Supplementary Note: Side-chain changes in a four-helix minibinder against a SLAP domain-containing protein from Tumebacillus

The site considered here poses a mixed chemical problem. One target helix offers greasy side chains interspersed with basic ones, a second presents a cluster of acids, and the neighbouring strands combine aromatic and aliphatic surface with charges of both signs. A binder must bury the greasy parts without leaving charges unpaired or setting like charges against each other. The target is a SLAP domain-containing protein from Tumebacillus, and the binder is a designed minibinder of 82 residues. Nobody has measured binding here; every structure and every effect described below comes from a structure prediction model.

Target sequence: MEENKQSFLSRLFNKQQGQQVQEATPVDESKIPTVGRTLAQTIIAFTSDQEEHFSEQEKEALRAQLLTMPKLQIGELNFLPLEAGLYQGGYYVKVFIRNGLDVQEEITLQEVPMYLLDAKNEPVAGGVFELQDFGTLRFGETRYWTFIYAQEQVYKTNADLTDFTIQIQG

Starting binder sequence: SERERVRERILERLEEREDEIPLDSYPKFRKKVTEVIKEVLEEEGIEPEDFDFELAWAMVQQKKGRTMGDYLEEAIDTILSK

This is the structural model for those sequences.
Amino acid sequence: MEENKQSFLSRLFNKQQGQQVQEATPVDESKIPTVGRTLAQTIIAFTSDQEEHFSEQEKEALRAQLLTMPKLQIGELNFLPLEAGLYQGGYYVKVFIRNGLDVQEEITLQEVPMYLLDAKNEPVAGGVFELQDFGTLRFGETRYWTFIYAQEQVYKTNADLTDFTIQIQG
Amino acid sequence: SERERVRERILERLEEREDEIPLDSYPKFRKKVTEVIKEVLEEEGIEPEDFDFELAWAMVQQKKGRTMGDYLEEAIDTILSK
């Protein structure tokens, strides 16, 4: 009887109706005005892989972390660095990618040219990333993403990333 | 070497249990493969916490040429790599 709901599930994957996004309830600060060129809240939209692999505690921690971020800058994609460290002779970088483009169309990302910078703003690693299975992102949605710089992409080994930044090459 | 022995045991275990490995869903495939790897590591007296499975799978996912067989071999080598 209900097994033919695959068309609805397919719509959810293709349309990102954000049913899970709607259940990721925003902060109920209804008395806080949202005005001008910023949005007071964004919603984290996990990929299918993250939904399957992350515990509910991990997902809630990421949602809580998102609430501490600056308000969404409307009119652009917002790349917010979260954490970076050493991994197998290279580096990892964890990022929130927030869609601030105030249009009806969903976006996707294919190539992201990104530098990892140390506290002196010197490049430590660089590369062009192809974001396989990134999916689509509606206005006001945030994607959690991990970038890996392999050893071949490293300019400085064993860098101190305590106060790192990222630079999207545009 | 210990790494090569562990790698061989992982492949053998996955082959024995291949009917349990979902091939129609990358997230479920990844989860099951990770479970099998952790089981073998524990049997060898190796702490699974010594390995970062999230980062390893992220690295594998960045590579092109994506069959489940490609993912499987690359994931094992990446996870066990130092």

In the starting model, helix 2 of the binder faces the target's acidic cluster: P27 lies against S48, D49 and E52, while R30 and K31 form salt bridges with D49 and E52. Helix 3 covers the strands, with L55 on Y87, Y92 and I148, and A58, M59 and Q62 close by. The loop after it places K64 opposite E130. Each step below is compared with the best design so far.

The first step is E18R, on helix 1 of the binder, where E18 has no steady contact with the target. With E18R, this binder is predicted to grip the target about the same, and the mutation is not kept. R18 also finds no steady partner, although the modelled pose shifts. Reversing a charge probably matters little where nothing on the target meets it.

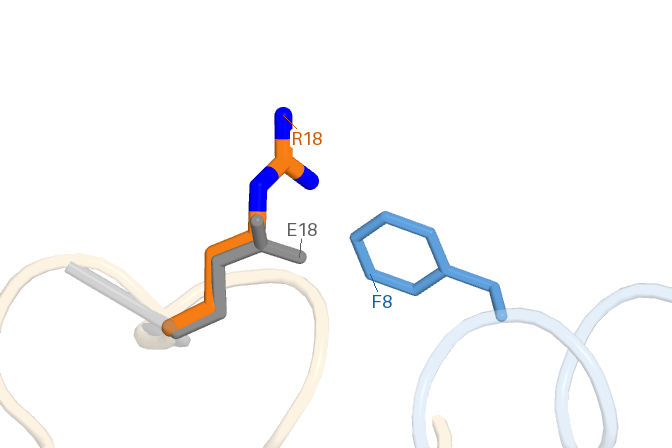
Close-up of E18R, with the old binder laid onto the new pose: old side chain gray, new one orange, and target residue F8 blue. In every panel, a dashed line is a polar contact in that particular model; a bond that most other predictions lack is treated as absent in the text.

The next step is A56K, on helix 3. A56 is a small residue whose backbone hydrogen-bonds to the target's Y87. Our model suggests that A56K strongly hinders recognition of the target, so A56 stays. The model finds no dependable placement for the variant, which leaves no new contacts to read. A long, charged side chain may simply be hard to accommodate where alanine sat.

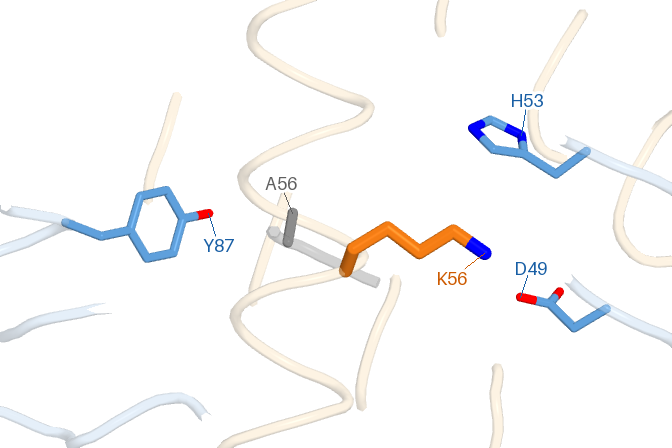
Close-up of A56K, with the variant laid onto the earlier design's pose, near target residues D49, H53 and Y87.

P27F follows, at the start of helix 2, where P27 rests on the target's S48, D49 and E52. The interface with the target after P27F is predicted to be far less stable, and the mutation is dropped. Again the model gives no trustworthy pose. A plausible reason is that a bulky aromatic ring suits this polar, acidic patch poorly.

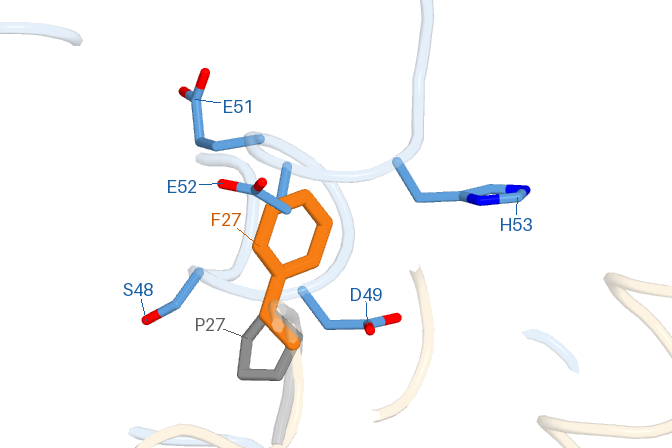
Close-up of P27F, with the variant laid onto the earlier design's pose, near target residues S48, D49, E51, E52 and H53.

W57H changes helix 3, where W57 has no steady contact with the target. With W57H, this binder is predicted to grip the target far better, and H57 is carried forward. The pose shifts, and H57 now packs against the target's D49 and hydrogen-bonds to it. On helix 1, L11 and E15 reach L9 and L14 reaches F8. In exchange, R30 no longer packs on D49, L55 leaves I148, and the A56 backbone loses its bond to Y87. The gain likely owes something to a polar ring meeting an acid, though the shift in pose makes its share hard to judge.

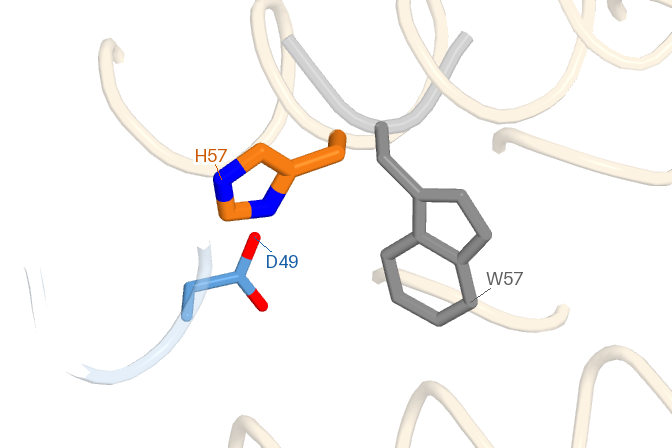
Close-up of W57H, with the old binder laid onto the new pose, near target residue D49.

The next step combines K31T+E54K+L55P+E73Q. In the best design so far, K31 pairs with the target's E52 and also touches H53, E54 forms a salt bridge with K94, L55 covers Y87 and Y92, and E73 lies against F13. Our model suggests that K31T+E54K+L55P+E73Q strongly hinders recognition of the target, and none of the four is kept. No reliable pose emerges. Proline tends to disrupt a helix, which makes L55P a natural suspect, but the four mutations are not separated.

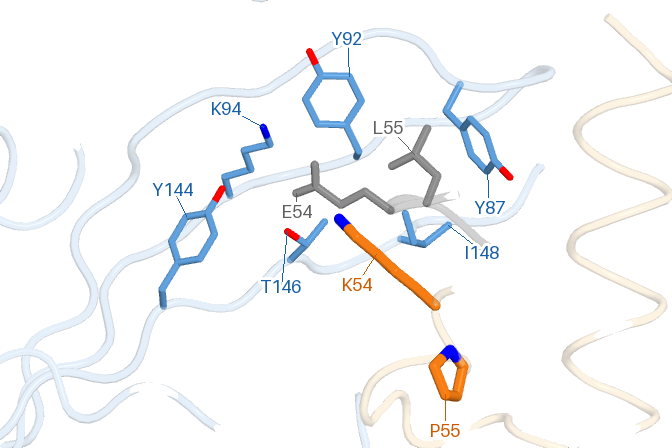
Close-up of L55P and E54K, with the variant laid onto the earlier design's pose, near target residues Y87, Y92, K94, Y144, T146 and I148.

K64L alters the loop after helix 3, where K64 packs on the target's E130 and forms a salt bridge with it. The interface with the target after K64L is predicted to be far less stable, so K64 is retained. The variant has no well-defined modelled pose. An exposed greasy side chain is probably a poor match for this polar, charged stretch.

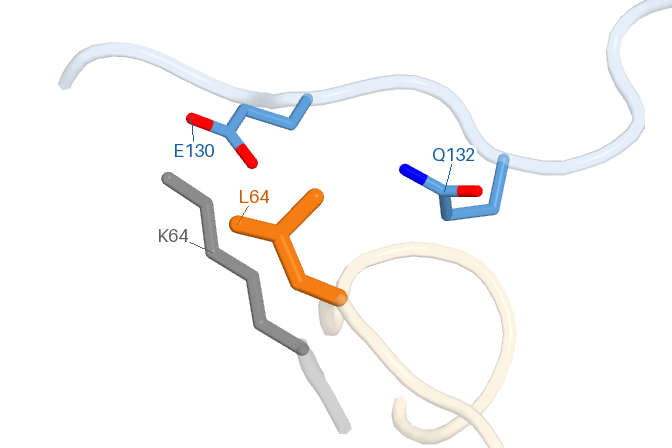
Close-up of K64L near target residues E130 and Q132.

The following step joins K31D+A58T+K63T+G69Y. K31 pairs with the target's E52, A58 packs on T146 and I148, K63 makes only slight contact with Q132, and G69 shares a backbone-to-backbone hydrogen bond with L12. With K31D+A58T+K63T+G69Y, this binder is predicted to grip the target far worse, and the best design so far is unchanged. The model cannot place the variant with confidence. K31D would set an acid facing the acid E52, which may contribute, but the other three mutations could matter as much.

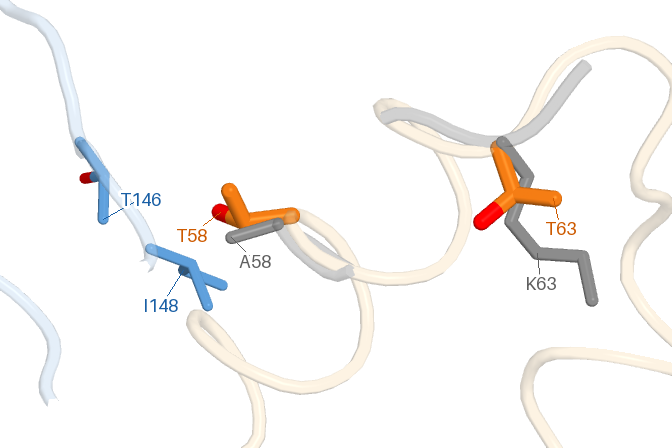
Close-up of A58T and K63T near target residues T146 and I148.

E18R is now tried again, this time in the design that carries H57. Here E18 does have a neighbour, packing on the target's F8. Our model suggests that E18R does not noticeably affect recognition of the target, and E18 remains for now. R18 packs on F8 just as E18 did, so the contact appears to depend little on the sign of the charge.

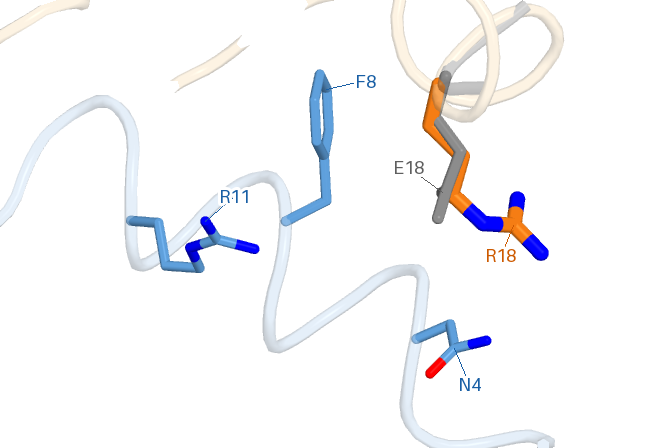
Close-up of E18R near target residues N4, F8 and R11.

K63F tests the loop position next to K64, where K63 makes only slight contact with the target's Q132. The interface with the target after K63F is predicted to be far less stable, and the mutation is rejected. There is again no settled pose. So slight a lost contact hardly explains so large an effect; a big greasy ring in a polar loop may be the problem.

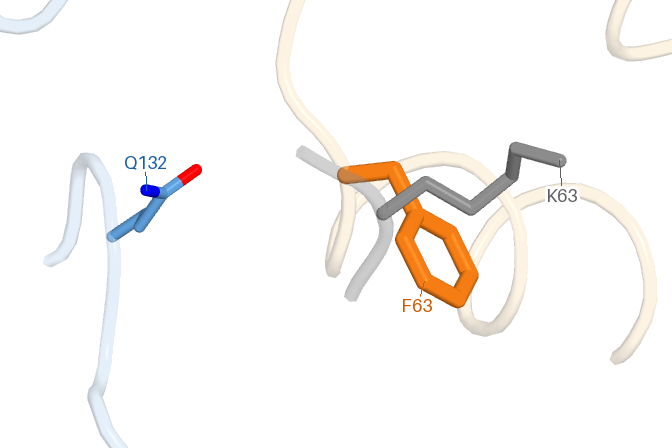
Close-up of K63F near target residue Q132.

The next step makes four changes together, E18R+L23E+F51E+M68L. E18 packs on the target's F8; L23, in the loop before helix 2, packs on F8 and R11; F51, on helix 3, packs on Y92 and K94; and M68, on helix 4, packs on L12 and shares a backbone-to-backbone hydrogen bond with it. With E18R+L23E+F51E+M68L, this binder is predicted to grip the target better, and all four mutations are carried forward. E23 now forms a salt bridge with R11 and packs on L12, and its backbone hydrogen-bonds to K15. E51 forms a salt bridge with K94, though it also sits near the acid E83. L68 keeps its contacts with L12 and adds K15, while R18 stays on F8. Elsewhere, E74 hydrogen-bonds to Y87, E54 comes close to D49, a like charge, and L14, I21 and K64 lose packing. Matching new acids to the target's bases is a likely source of the gain, but no single mutation can be credited.

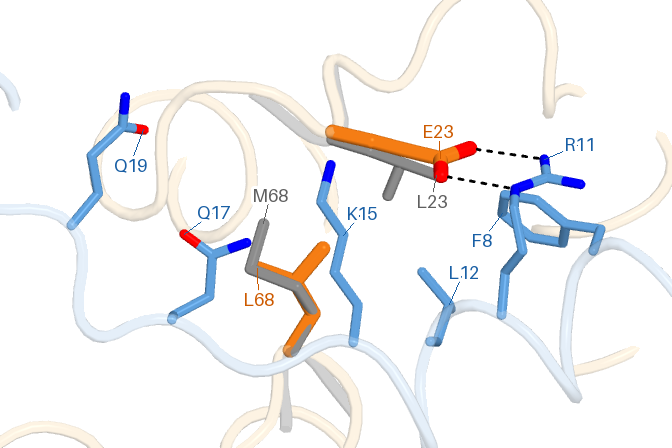
Close-up of L23E and M68L near target residues F8, R11, L12, K15, Q17 and Q19.

E12R returns to helix 1, where E12 only grazes the target's K5. Our model suggests that E12R leaves recognition of the target about as it was, and E12 is kept. R12 has no steady contact, while Q61 gains packing on D133. The original contact was probably too slight for its loss to matter.

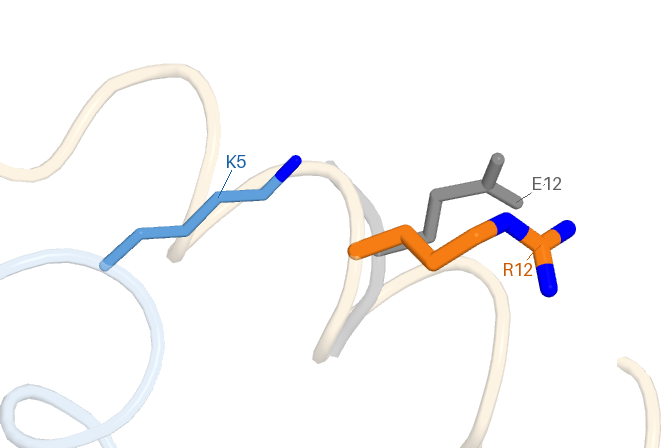
Close-up of E12R near target residue K5.

R30Y+K31R+E51V+H57M changes helices 2 and 3 together. R30 forms a salt bridge with the target's D49 and hydrogen-bonds to H53; K31 pairs with E52; E51 pairs with K94; and H57 hydrogen-bonds to D49. The interface with the target after R30Y+K31R+E51V+H57M is predicted to be far less stable, and all four are discarded. Y30, V51 and M57 have no steady contact, and R31 only skims E52 and H53. E54 picks up K94 and Y144, and F53 reaches H53, but P27 and E23 each lose a backbone hydrogen bond. Replacing charged and polar side chains with ones that cannot form salt bridges probably hurts here, though the share of each mutation is unknown.

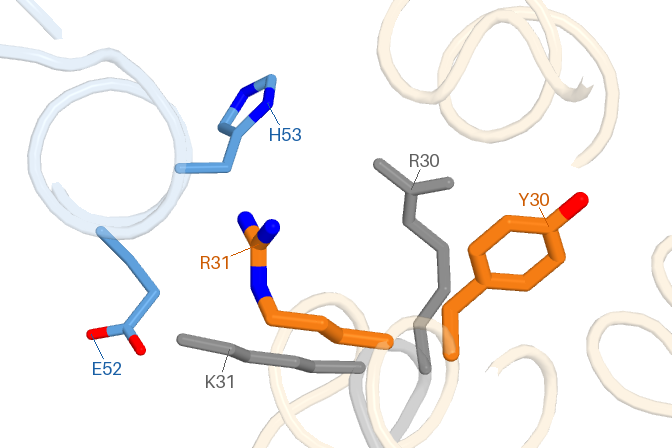
Close-up of K31R and R30Y, with the old binder laid onto the new pose, near target residues E52 and H53.

K64E reverses the charge at the loop position that forms a salt bridge with the target's E130. With K64E, this binder is predicted to grip the target about the same, and K64 stays in place. The salt bridge disappears, and E64 touches only Q132, lightly. The pairing with E130 therefore seems dispensable in this design, perhaps because a charged side chain at this spot can remain in water.

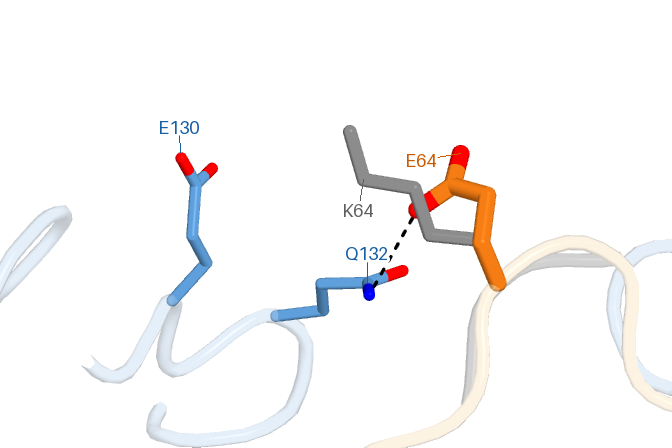
Close-up of K64E near target residues E130 and Q132.

E15R is another charge reversal on helix 1, where E15 packs on the target's K5 and F8. Our model suggests that E15R has little effect on recognition of the target, and E15 is retained. R15 still packs on K5 and exchanges F8 for L9, while the E23 backbone loses its bond to K15. Swapping one greasy neighbour for another may explain why so little changes.

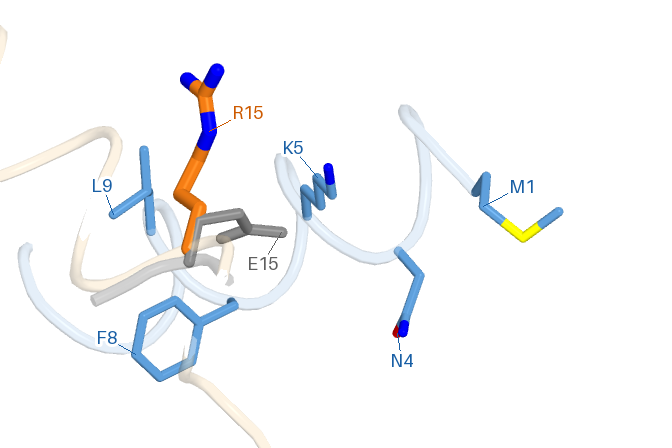
Close-up of E15R near target residues M1, N4, K5, F8 and L9.

L55F enlarges a greasy residue in the middle of helix 3, where L55 packs on the target's Y87 and Y92. The interface with the target after L55F is predicted to be about as stable as before, and L55 is kept. F55 reaches further, adding K94, T146 and I148, and the backbones of Q61 and T78 gain hydrogen bonds to Q132 and Q88. Meanwhile the E23 backbone loses K15 and E74 loses Y87. The wider greasy contact may be offset by these losses.

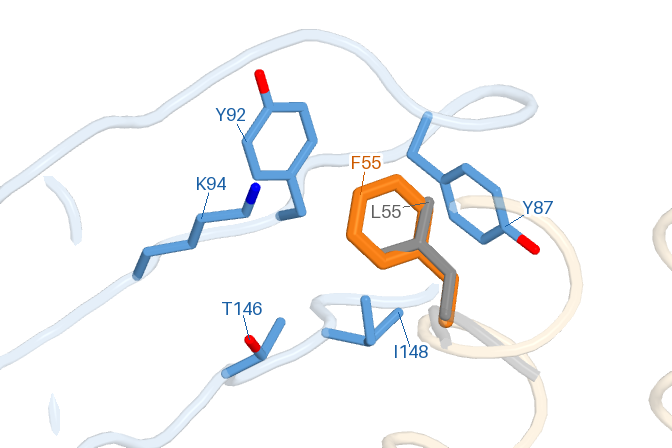
Close-up of L55F near target residues Y87, Y92, K94, T146 and I148.

E15S+E54V+L68F+D77K spans three helices. E15 packs on the target's K5 and F8; E54 sits near D49, a like charge; L68 packs on L12 and K15; and the D77 backbone hydrogen-bonds to Q88. With E15S+E54V+L68F+D77K, this binder is predicted to grip the target far worse, and the set is abandoned. S15 keeps only K5, V54 has no steady contact, and K77 scarcely meets Q88. F68 retains its backbone bond to L12 and packs on K15, Q16 and Q17, but no longer on L12 itself. R18 gains E3, and R66 gains Q17. These modest changes do not clearly explain so large a drop, and the four mutations cannot be separated.

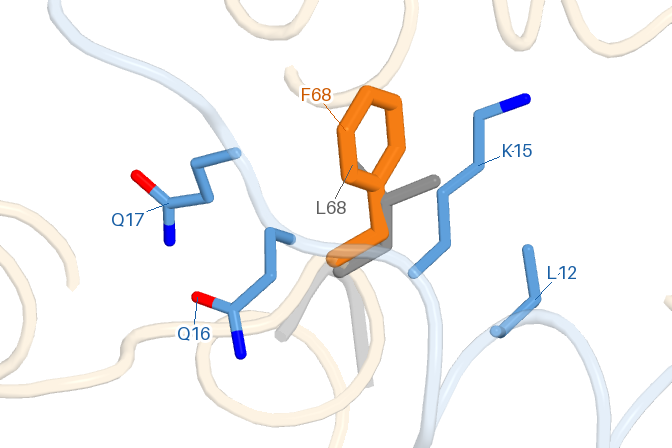
Close-up of L68F near target residues L12, K15, Q16 and Q17.

K31Y+L55W+H57K+G69M again changes several interface positions at once. K31 pairs with the target's E52 and packs on H53, L55 packs on Y87 and Y92, H57 hydrogen-bonds to D49, and G69 shares a backbone-to-backbone hydrogen bond with L12. Our model suggests that K31Y+L55W+H57K+G69M strongly hinders recognition of the target, and none is adopted. No firm pose is obtained. K31Y removes the positive charge opposite E52, a possible contributor among four.

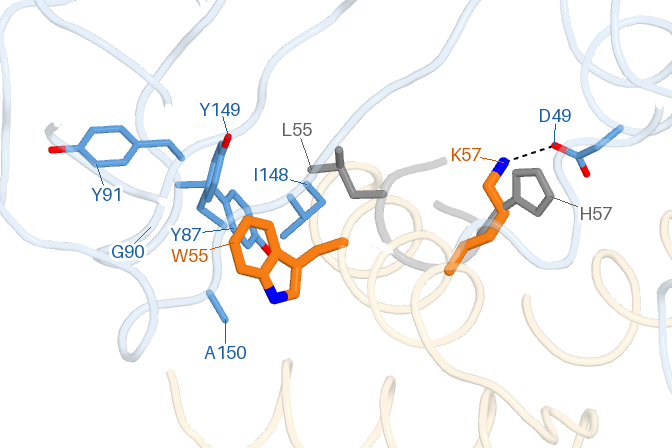
Close-up of L55W and H57K near target residues D49, Y87, G90, Y91, I148, Y149 and A150.

K31R tests that helix 2 position alone, starting from the same contacts with the target's E52 and H53. The interface with the target after K31R is predicted to be about as stable as before, and K31 stays. R31 reproduces every contact of K31, including the salt bridge. Elsewhere L72 gains F13, while the backbones of E23 and L68 lose their bonds to K15 and L12. Keeping the positive charge probably preserves what matters here.

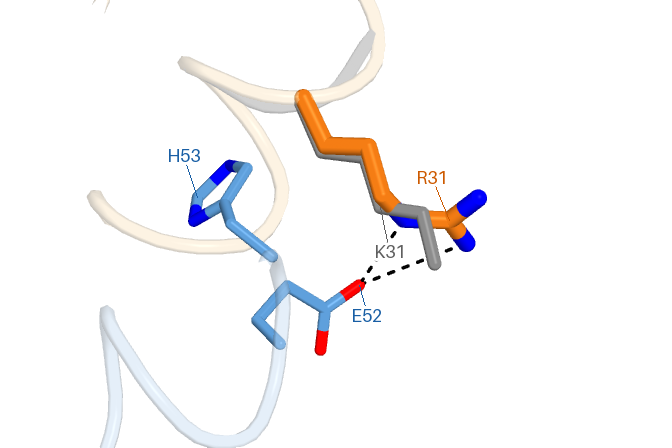
Close-up of K31R near target residues E52 and H53.

The best design overall is therefore the one that combines W57H with E18R+L23E+F51E+M68L. It is predicted to bind far better than the starting design, and its modelled interface is confident.

Final binder sequence: SERERVRERILERLEERRDEIPEDSYPKFRKKVTEVIKEVLEEEGIEPEDEDFELAHAMVQQKKGRTLGDYLEEAIDTILSK

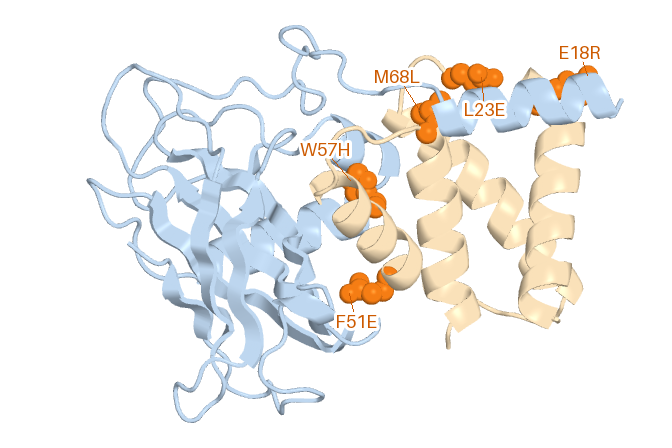
The whole final complex, with the target pale blue, the binder pale orange, and the side chains that differ from the start shown as orange spheres.

Taken together, the predictions favor a binder that matches each part of this site with its own chemistry. Against the target's acidic helix, they favor positive or polar side chains: histidine at 57, the clearest single improvement, beside D49; arginine at 30, also facing D49; and lysine or arginine at 31, facing E52. Every set that took the positive charge away from 31 fares far worse, but always alongside other mutations. P27 is best left alone, since phenylalanine there is strongly disfavored.

Against the strands, helix 3 needs a greasy residue at 55, where leucine and phenylalanine do about equally well, and a small one at 56, where lysine is strongly disfavored. Against the helix that carries R11, L12 and K15, the favored set has glutamate at 23 and leucine at 68, and it also places glutamate at 51 against K94. These arrived together with E18R, so their separate worth is unknown, although E18R alone changes little.

Positions 12, 15 and 18 on helix 1 tolerate a reversed charge, so they are weak places to look for gains. In the loop, 64 accepts lysine or glutamate but not leucine, and phenylalanine at 63 is strongly disfavored, so greasy side chains are best avoided there. The E23 backbone bond to K15 comes and goes without a clear effect, a reminder that one more or one fewer contact need not change the prediction. Finally, sets that alter several interface positions at once mostly fare far worse, and they teach less than single mutations do.